The target is a pyridoxamine 5'-phosphate oxidase family protein from a Candidatus Bathyarchaeota archaeon, and the binder is a 78-residue minibinder.

Target sequence: MPLPKHVQDLFNDFSAVKVLATKTGDLLHVIPVGSMCAPDVNTIALASVFMRETHENLVRARETGEKVSTLVVKASPREMLFLGYQVRCKVKGFETSGPIYENISEALRGMGLKVNGVWILEPLEVYDQSPGPNVGKRIA

Starting binder: SSSKINMSPEEIKEFLKFVSFVFKELGADSDKIVKHFEKAIKTGSADKLAAAINFFFGLIDPPIFKDAYKKAMKKMKQ

The target's site includes the stretch from His29 to Ser35, a loop and helix running from Val49 to His55, and a helix end and loop from Leu108 to Leu113, with Phe14 and Ser15 alongside. All structures and binding changes here are computed by a model, not measured. Mutations are always in the binder, and each candidate is compared with the baseline, the best design so far.

## Candidate 1

Problem: What happens with L26V in helix 1 and L59I in the loop after helix 3?

Solution: Computed binding goes down, and no reliable pose emerges. In the baseline, Leu26 rests on target Phe50, while Leu59 lies against target Ser35 and Leu113. Both replacements branch close to the backbone, which may spoil these fits.

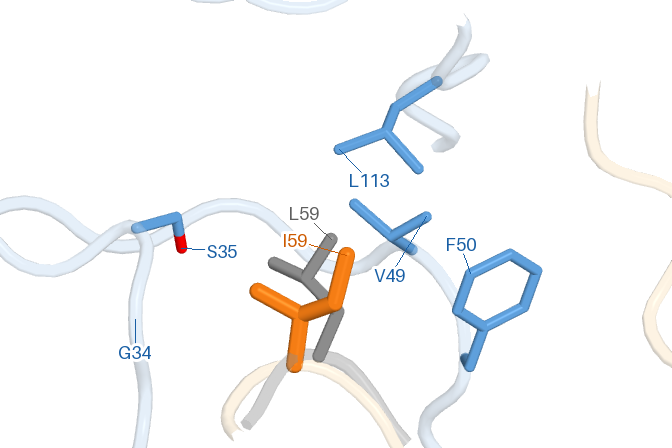
L59I near target Ser35, Phe50 and Leu113, with the old side chain gray, the new one orange and target residues blue. Dashes in these pictures mark polar contacts in a single prediction; only those that persist from model to model count as bonds in the text.

## Candidate 2

Problem: How do the loop mutations D29N and L59Y fare?

Solution: The pair underperforms in silico. Binder Asn29 keeps the backbone hydrogen bond to target Gly112. Tyr59, however, moves onto target Ile31 and Met51, and the binder loop loses its backbone bonds from positions 58 and 59 to target Gly34 and Phe50. The ring may be too bulky here.

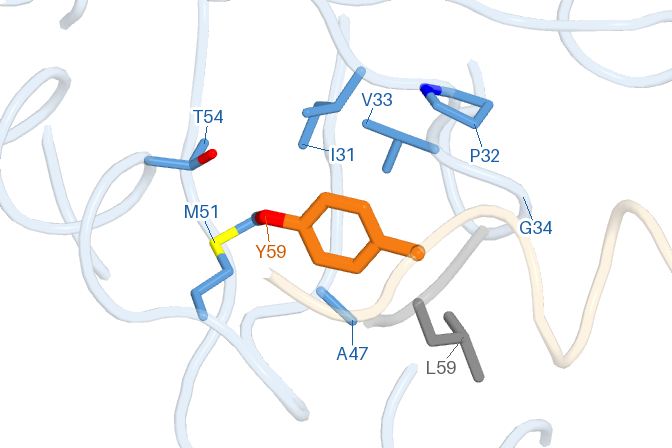
L59Y with target Ile31, Gly34 and Met51.

## Candidate 3

Problem: What follows from H36E in helix 2 and A52T in helix 3?

Solution: The modelled interaction gets stronger, and this becomes the baseline. Glu36 leans on target Met111 as histidine did, and binder Thr52 only grazes target Phe14, like alanine before it. The contacts do not explain the gain.

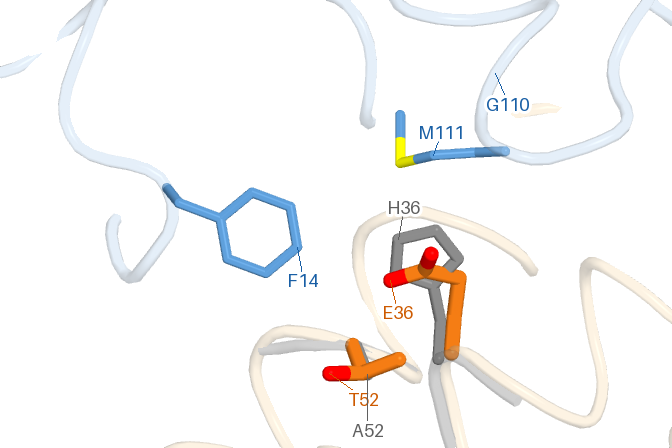
H36E and A52T with target Phe14 and Met111.

## Candidate 4

Problem: What about S1Y at the N-terminus, together with D29L?

Solution: Computed binding falls sharply. Yet Tyr1 gains a backbone hydrogen bond to target Arg78, and binder Leu29 still bonds to target Gly112. The contacts offer no clear cause, though exposing greasy side chains in place of polar ones could be costly.

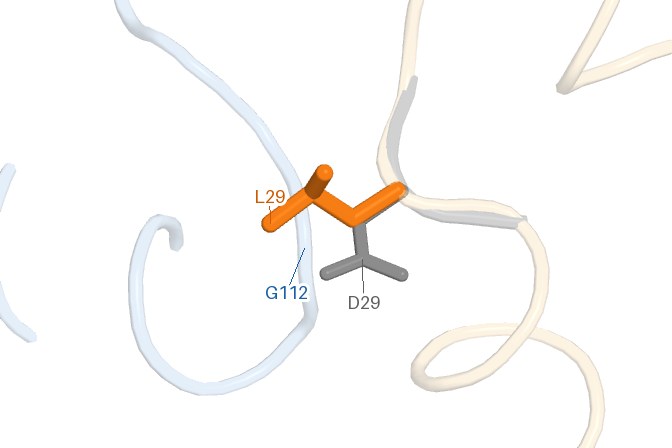
D29L beside target Gly112.

## Candidate 5

Problem: How does the binder respond to isoleucine in helices 1 and 3, through L26I and T52I?

Solution: It is expected to be a much weaker binder, and its placement is uncertain. Leu26 lay against target Phe50, whereas binder Thr52 hardly reached target Phe14. As in candidate 1, early branching at position 26 is a suspect, but neither candidate tests it alone.

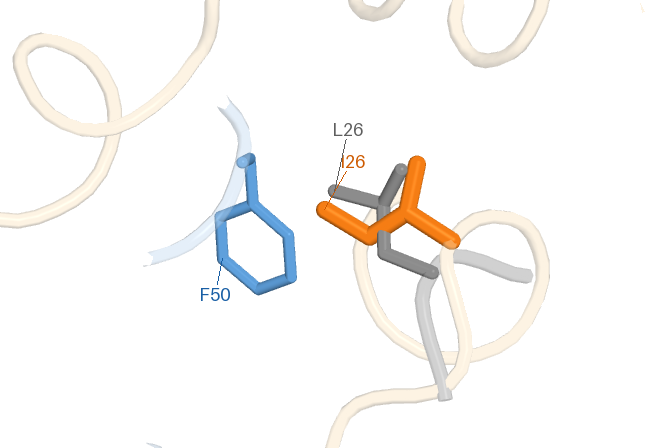
L26I beside target Phe50.

## Candidate 6

Problem: What does F56I do in helix 3?

Solution: It is computed to be strongly unfavorable. Phe56 spans target Met111 and Leu113, while Ile56 reaches only Met111. Binder Ile33 and Leu59 pick up nearby contacts, but these apparently cannot replace the broad ring on this hydrophobic patch.

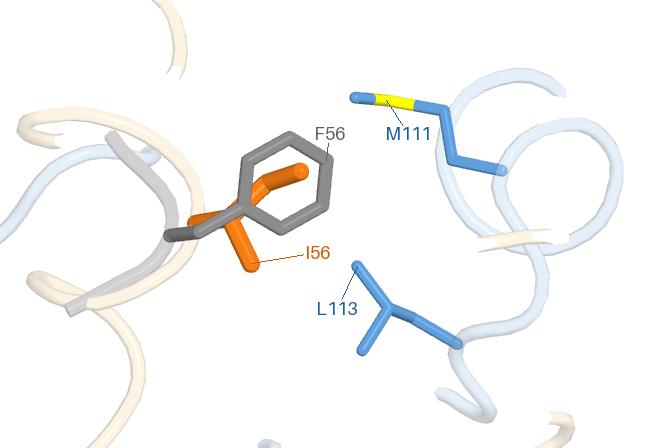
F56I with target Met111 and Leu113.

## Candidate 7

Problem: How does D29A fare alongside I64F in helix 4?

Solution: The modelled interaction gets much weaker, without a dependable pose. Binder Asp29 sat against target Gly112, and Ile64 against target Phe50 and Arg52. A ring might crowd that space, or the binder's loop might miss its aspartate.

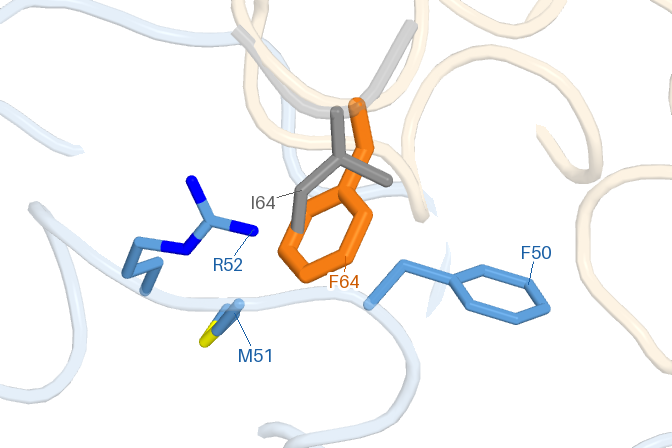
I64F with target Phe50, Met51 and Arg52.

## Candidate 8

Problem: What comes of F23K in helix 1 and I33T in helix 2?

Solution: This candidate underperforms badly in silico and cannot be placed with confidence. Phe23 covered target Phe50, and binder Ile33 brushed target Met111, Gly112 and Leu113. Charged and polar replacements probably suit these nonpolar surroundings poorly.

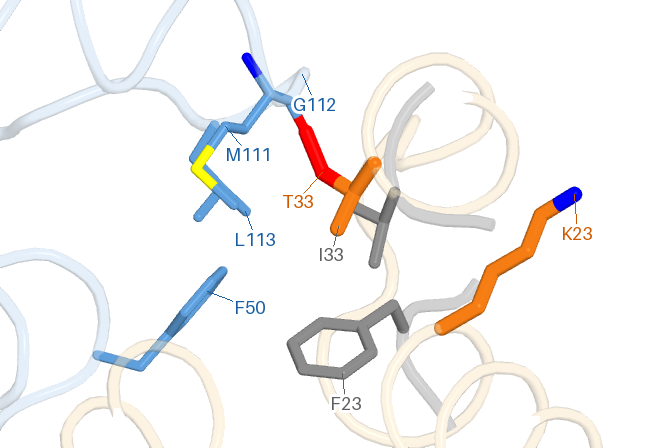
F23K and I33T with target Phe50, Met111, Gly112 and Leu113.

## Candidate 9

Problem: What is the effect of K32H in helix 2 with A51L in helix 3?

Solution: Computed binding drops steeply, leaving the pose unresolved. Binder Lys32 lay along target Gly112, and Ala51 sat against target Phe14 and Ser15. Leucine may not fit where a methyl group did, although the histidine could also be responsible.

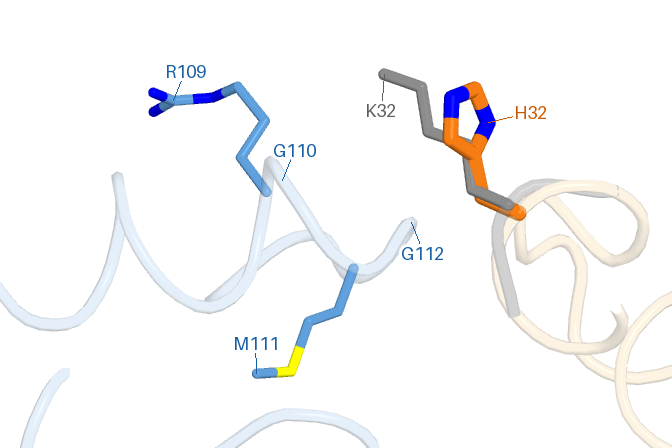
K32H with target Arg109, Gly110, Met111 and Gly112.

## Candidate 10

Problem: What happens with P63E near the start of helix 4?

Solution: It outperforms the baseline in silico and is carried forward. Proline scarcely met target Arg52, whereas Glu63 lies against it and hydrogen-bonds to the backbone of target Glu53. These gains seem to outweigh the repulsion between the neighboring glutamates.

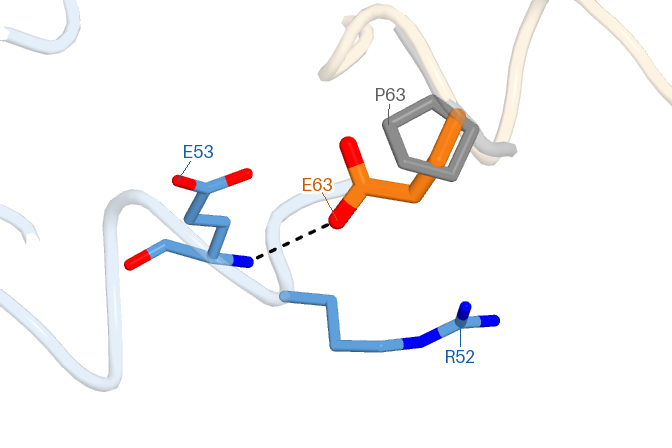
P63E with target Arg52 and Glu53.

## Candidate 11

Problem: How do I33V and L59N fare together?

Solution: Computed binding goes up, and both mutations join the baseline. Asn59 gives up leucine's contacts but hydrogen-bonds to the backbone of target Gly34, Ser35 and Ala47, and to the Ser35 side chain. Binder Val33 settles on target Gly112, Phe23 reaches target Leu113, and Asp61 bonds to target His29. A small amide plausibly suits this backbone-lined pocket, though the valine may share the credit.

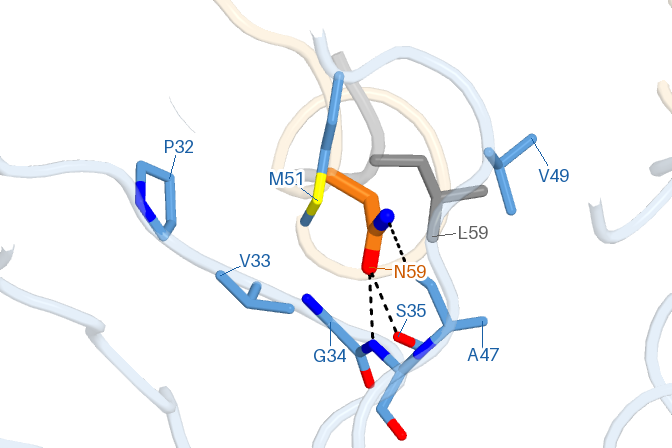
L59N with target Val33, Gly34, Ser35 and Ala47.

## Candidate 12

Problem: What results from E36K combined with the loop mutation D61E?

Solution: The pair is computed to be unfavorable. Lys36 still touches target Met111. Glu61 keeps its bonds to target His29 and the Thr54 side chain, but loses those to the Glu53 and Thr54 backbone and comes near Glu53's negative charge. Binder Glu63 gains a salt bridge with target Arg52, yet the shorter aspartate appears to cap the target's helix better.

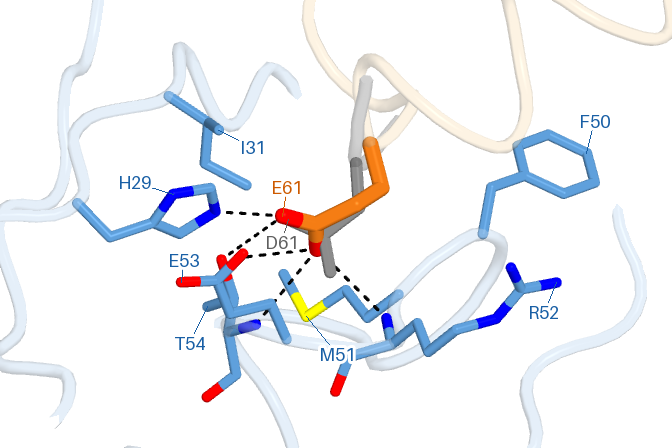
D61E with target His29, Arg52, Glu53 and Thr54.

## Candidate 13

Problem: What about F55M in helix 3 with E63N?

Solution: The result is expected to be a far weaker binder. Met55 keeps target Phe14 and Gly34 and touches Ser35, but loses the ring's hold on Leu108 and Met111. Asn63 hardly reaches target Arg52 and lacks the bond to Glu53. Both losses may contribute.

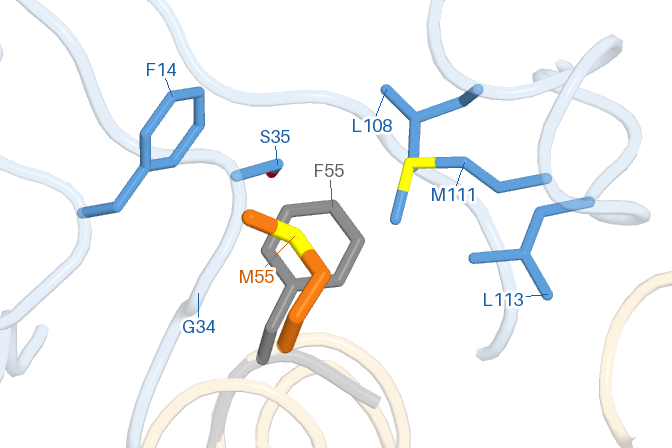
F55M with target Phe14, Gly34, Leu108 and Met111.

## Candidate 14

Problem: How does the binder take the aromatic mutations L26W and N59Y?

Solution: The modelled interaction weakens greatly. Trp26 still meets target Phe50. Tyr59 now lies on Phe50 too, abandoning the hydrogen bonds to target Gly34, Ser35 and Ala47. This fits the idea from candidate 2 that the pocket cannot hold a ring.

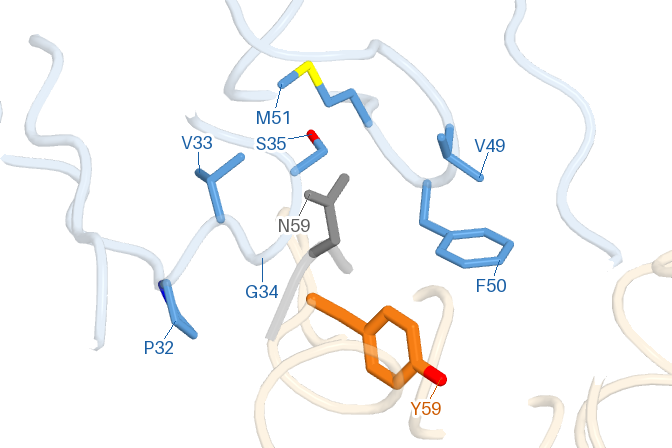
N59Y with target Gly34, Ser35 and Phe50.

## Candidate 15

Problem: What does the charge reversal D67K do in helix 4?

Solution: Computed binding is essentially unchanged, so the baseline stands. Neither side chain makes lasting contact with the target, and a new bond from binder Ser3 to target Arg78 brings no evident benefit.

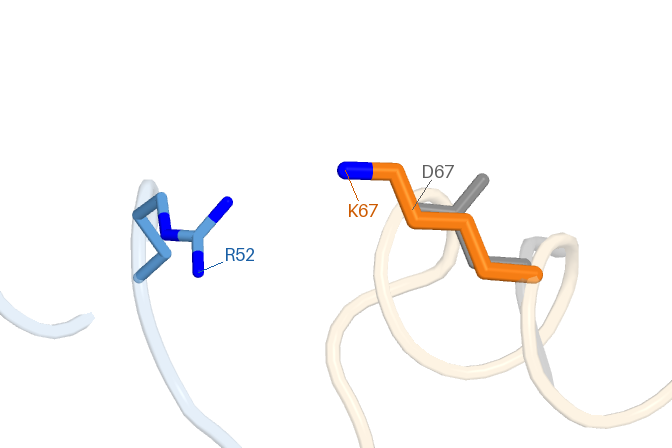
D67K with target Arg52.

## Candidate 16

Problem: How does E63N fare when paired with D29T?

Solution: The candidate underperforms in silico. Binder Thr29 preserves the contacts with target Gly112, while Asn63 again loses its hold on target Arg52 and Glu53. That points toward position 63, though no candidate isolates this mutation.

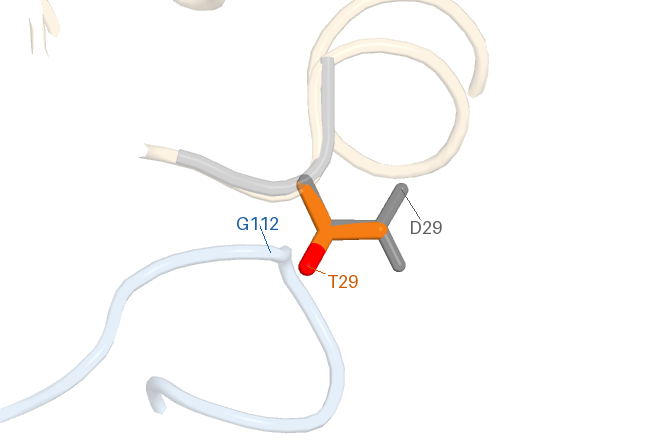
D29T beside target Gly112.

## Candidate 17

Problem: What follows from F56T and D61Y?

Solution: They are computed to be highly unfavorable, and no trustworthy pose results. Threonine is probably too small and polar to cover target Met111 and Leu113 as Phe56 did. Tyrosine is unlikely to reproduce Asp61's bonds to target Arg52, Glu53 and Thr54.

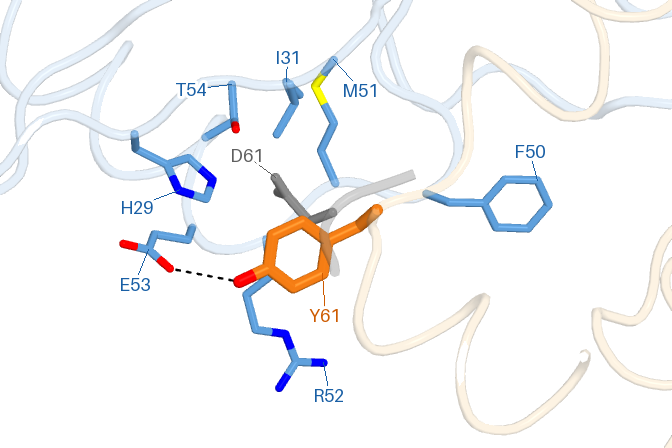
D61Y with target His29, Arg52, Glu53 and Thr54.

## Candidate 18

Problem: What does S2N do near the N-terminus?

Solution: The modelled interaction stays about level, and the baseline is kept. Neither residue engages the target steadily. Binder Asn59 loses its bond to target Ala47, with little apparent cost.

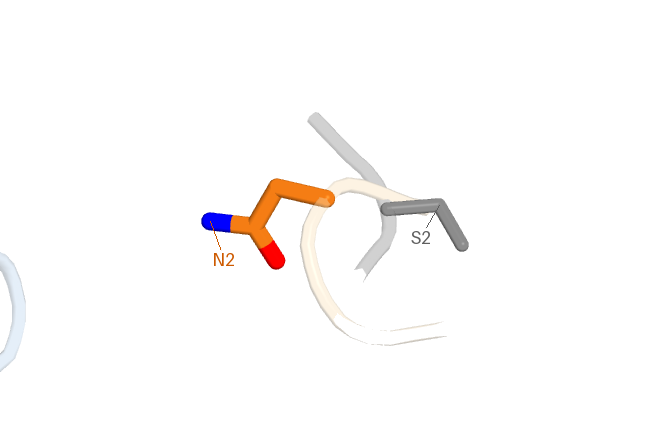
S2N, with no target residue close enough to be drawn.

## What the target wants

The best design is candidate 11, which carries I33V, H36E, A52T, L59N and P63E. It is expected to be a much stronger binder than the start, and its interface is predicted with confidence.

Final binder: SSSKINMSPEEIKEFLKFVSFVFKELGADSDKVVKEFEKAIKTGSADKLAATINFFFGNIDPEIFKDAYKKAMKKMKQ

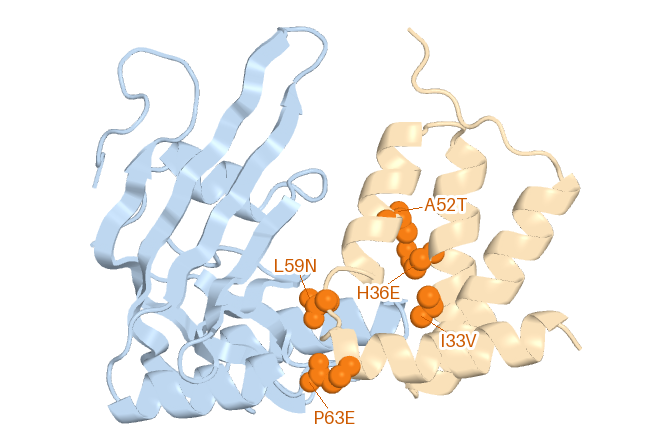
The final complex, with the target pale blue, the binder pale orange and side chains that differ from the start as orange spheres.

The predictions favor a polar binder loop flanked by hydrophobic packing. Asn59 supplies a compact amide for the backbone around target Gly34 and Ser35, and Asp61 a short carboxylate for the start of the helix at target Glu53 and Thr54. Binder Glu63 has the reach to lie along target Arg52 while bonding to the Glu53 backbone.

Around them, the model favors keeping the rings of Phe55 and Phe56 over the target's Leu108, Met111 and Leu113 patch, with Phe23, Leu26 and Ile64 around target Phe50. Binder Ala51 is probably best left small, and Asp29 retained, even though its bond to target Gly112 comes from the backbone.

The predictions argue against bulky residues at binder positions 59 and 61, smaller ones at 55 and 56, and polar ones at 23 and 33. Most of these lessons come from paired mutations, so the clearest evidence is for Phe56 and Glu63. The changes tried at positions 2 and 67 make little computed difference.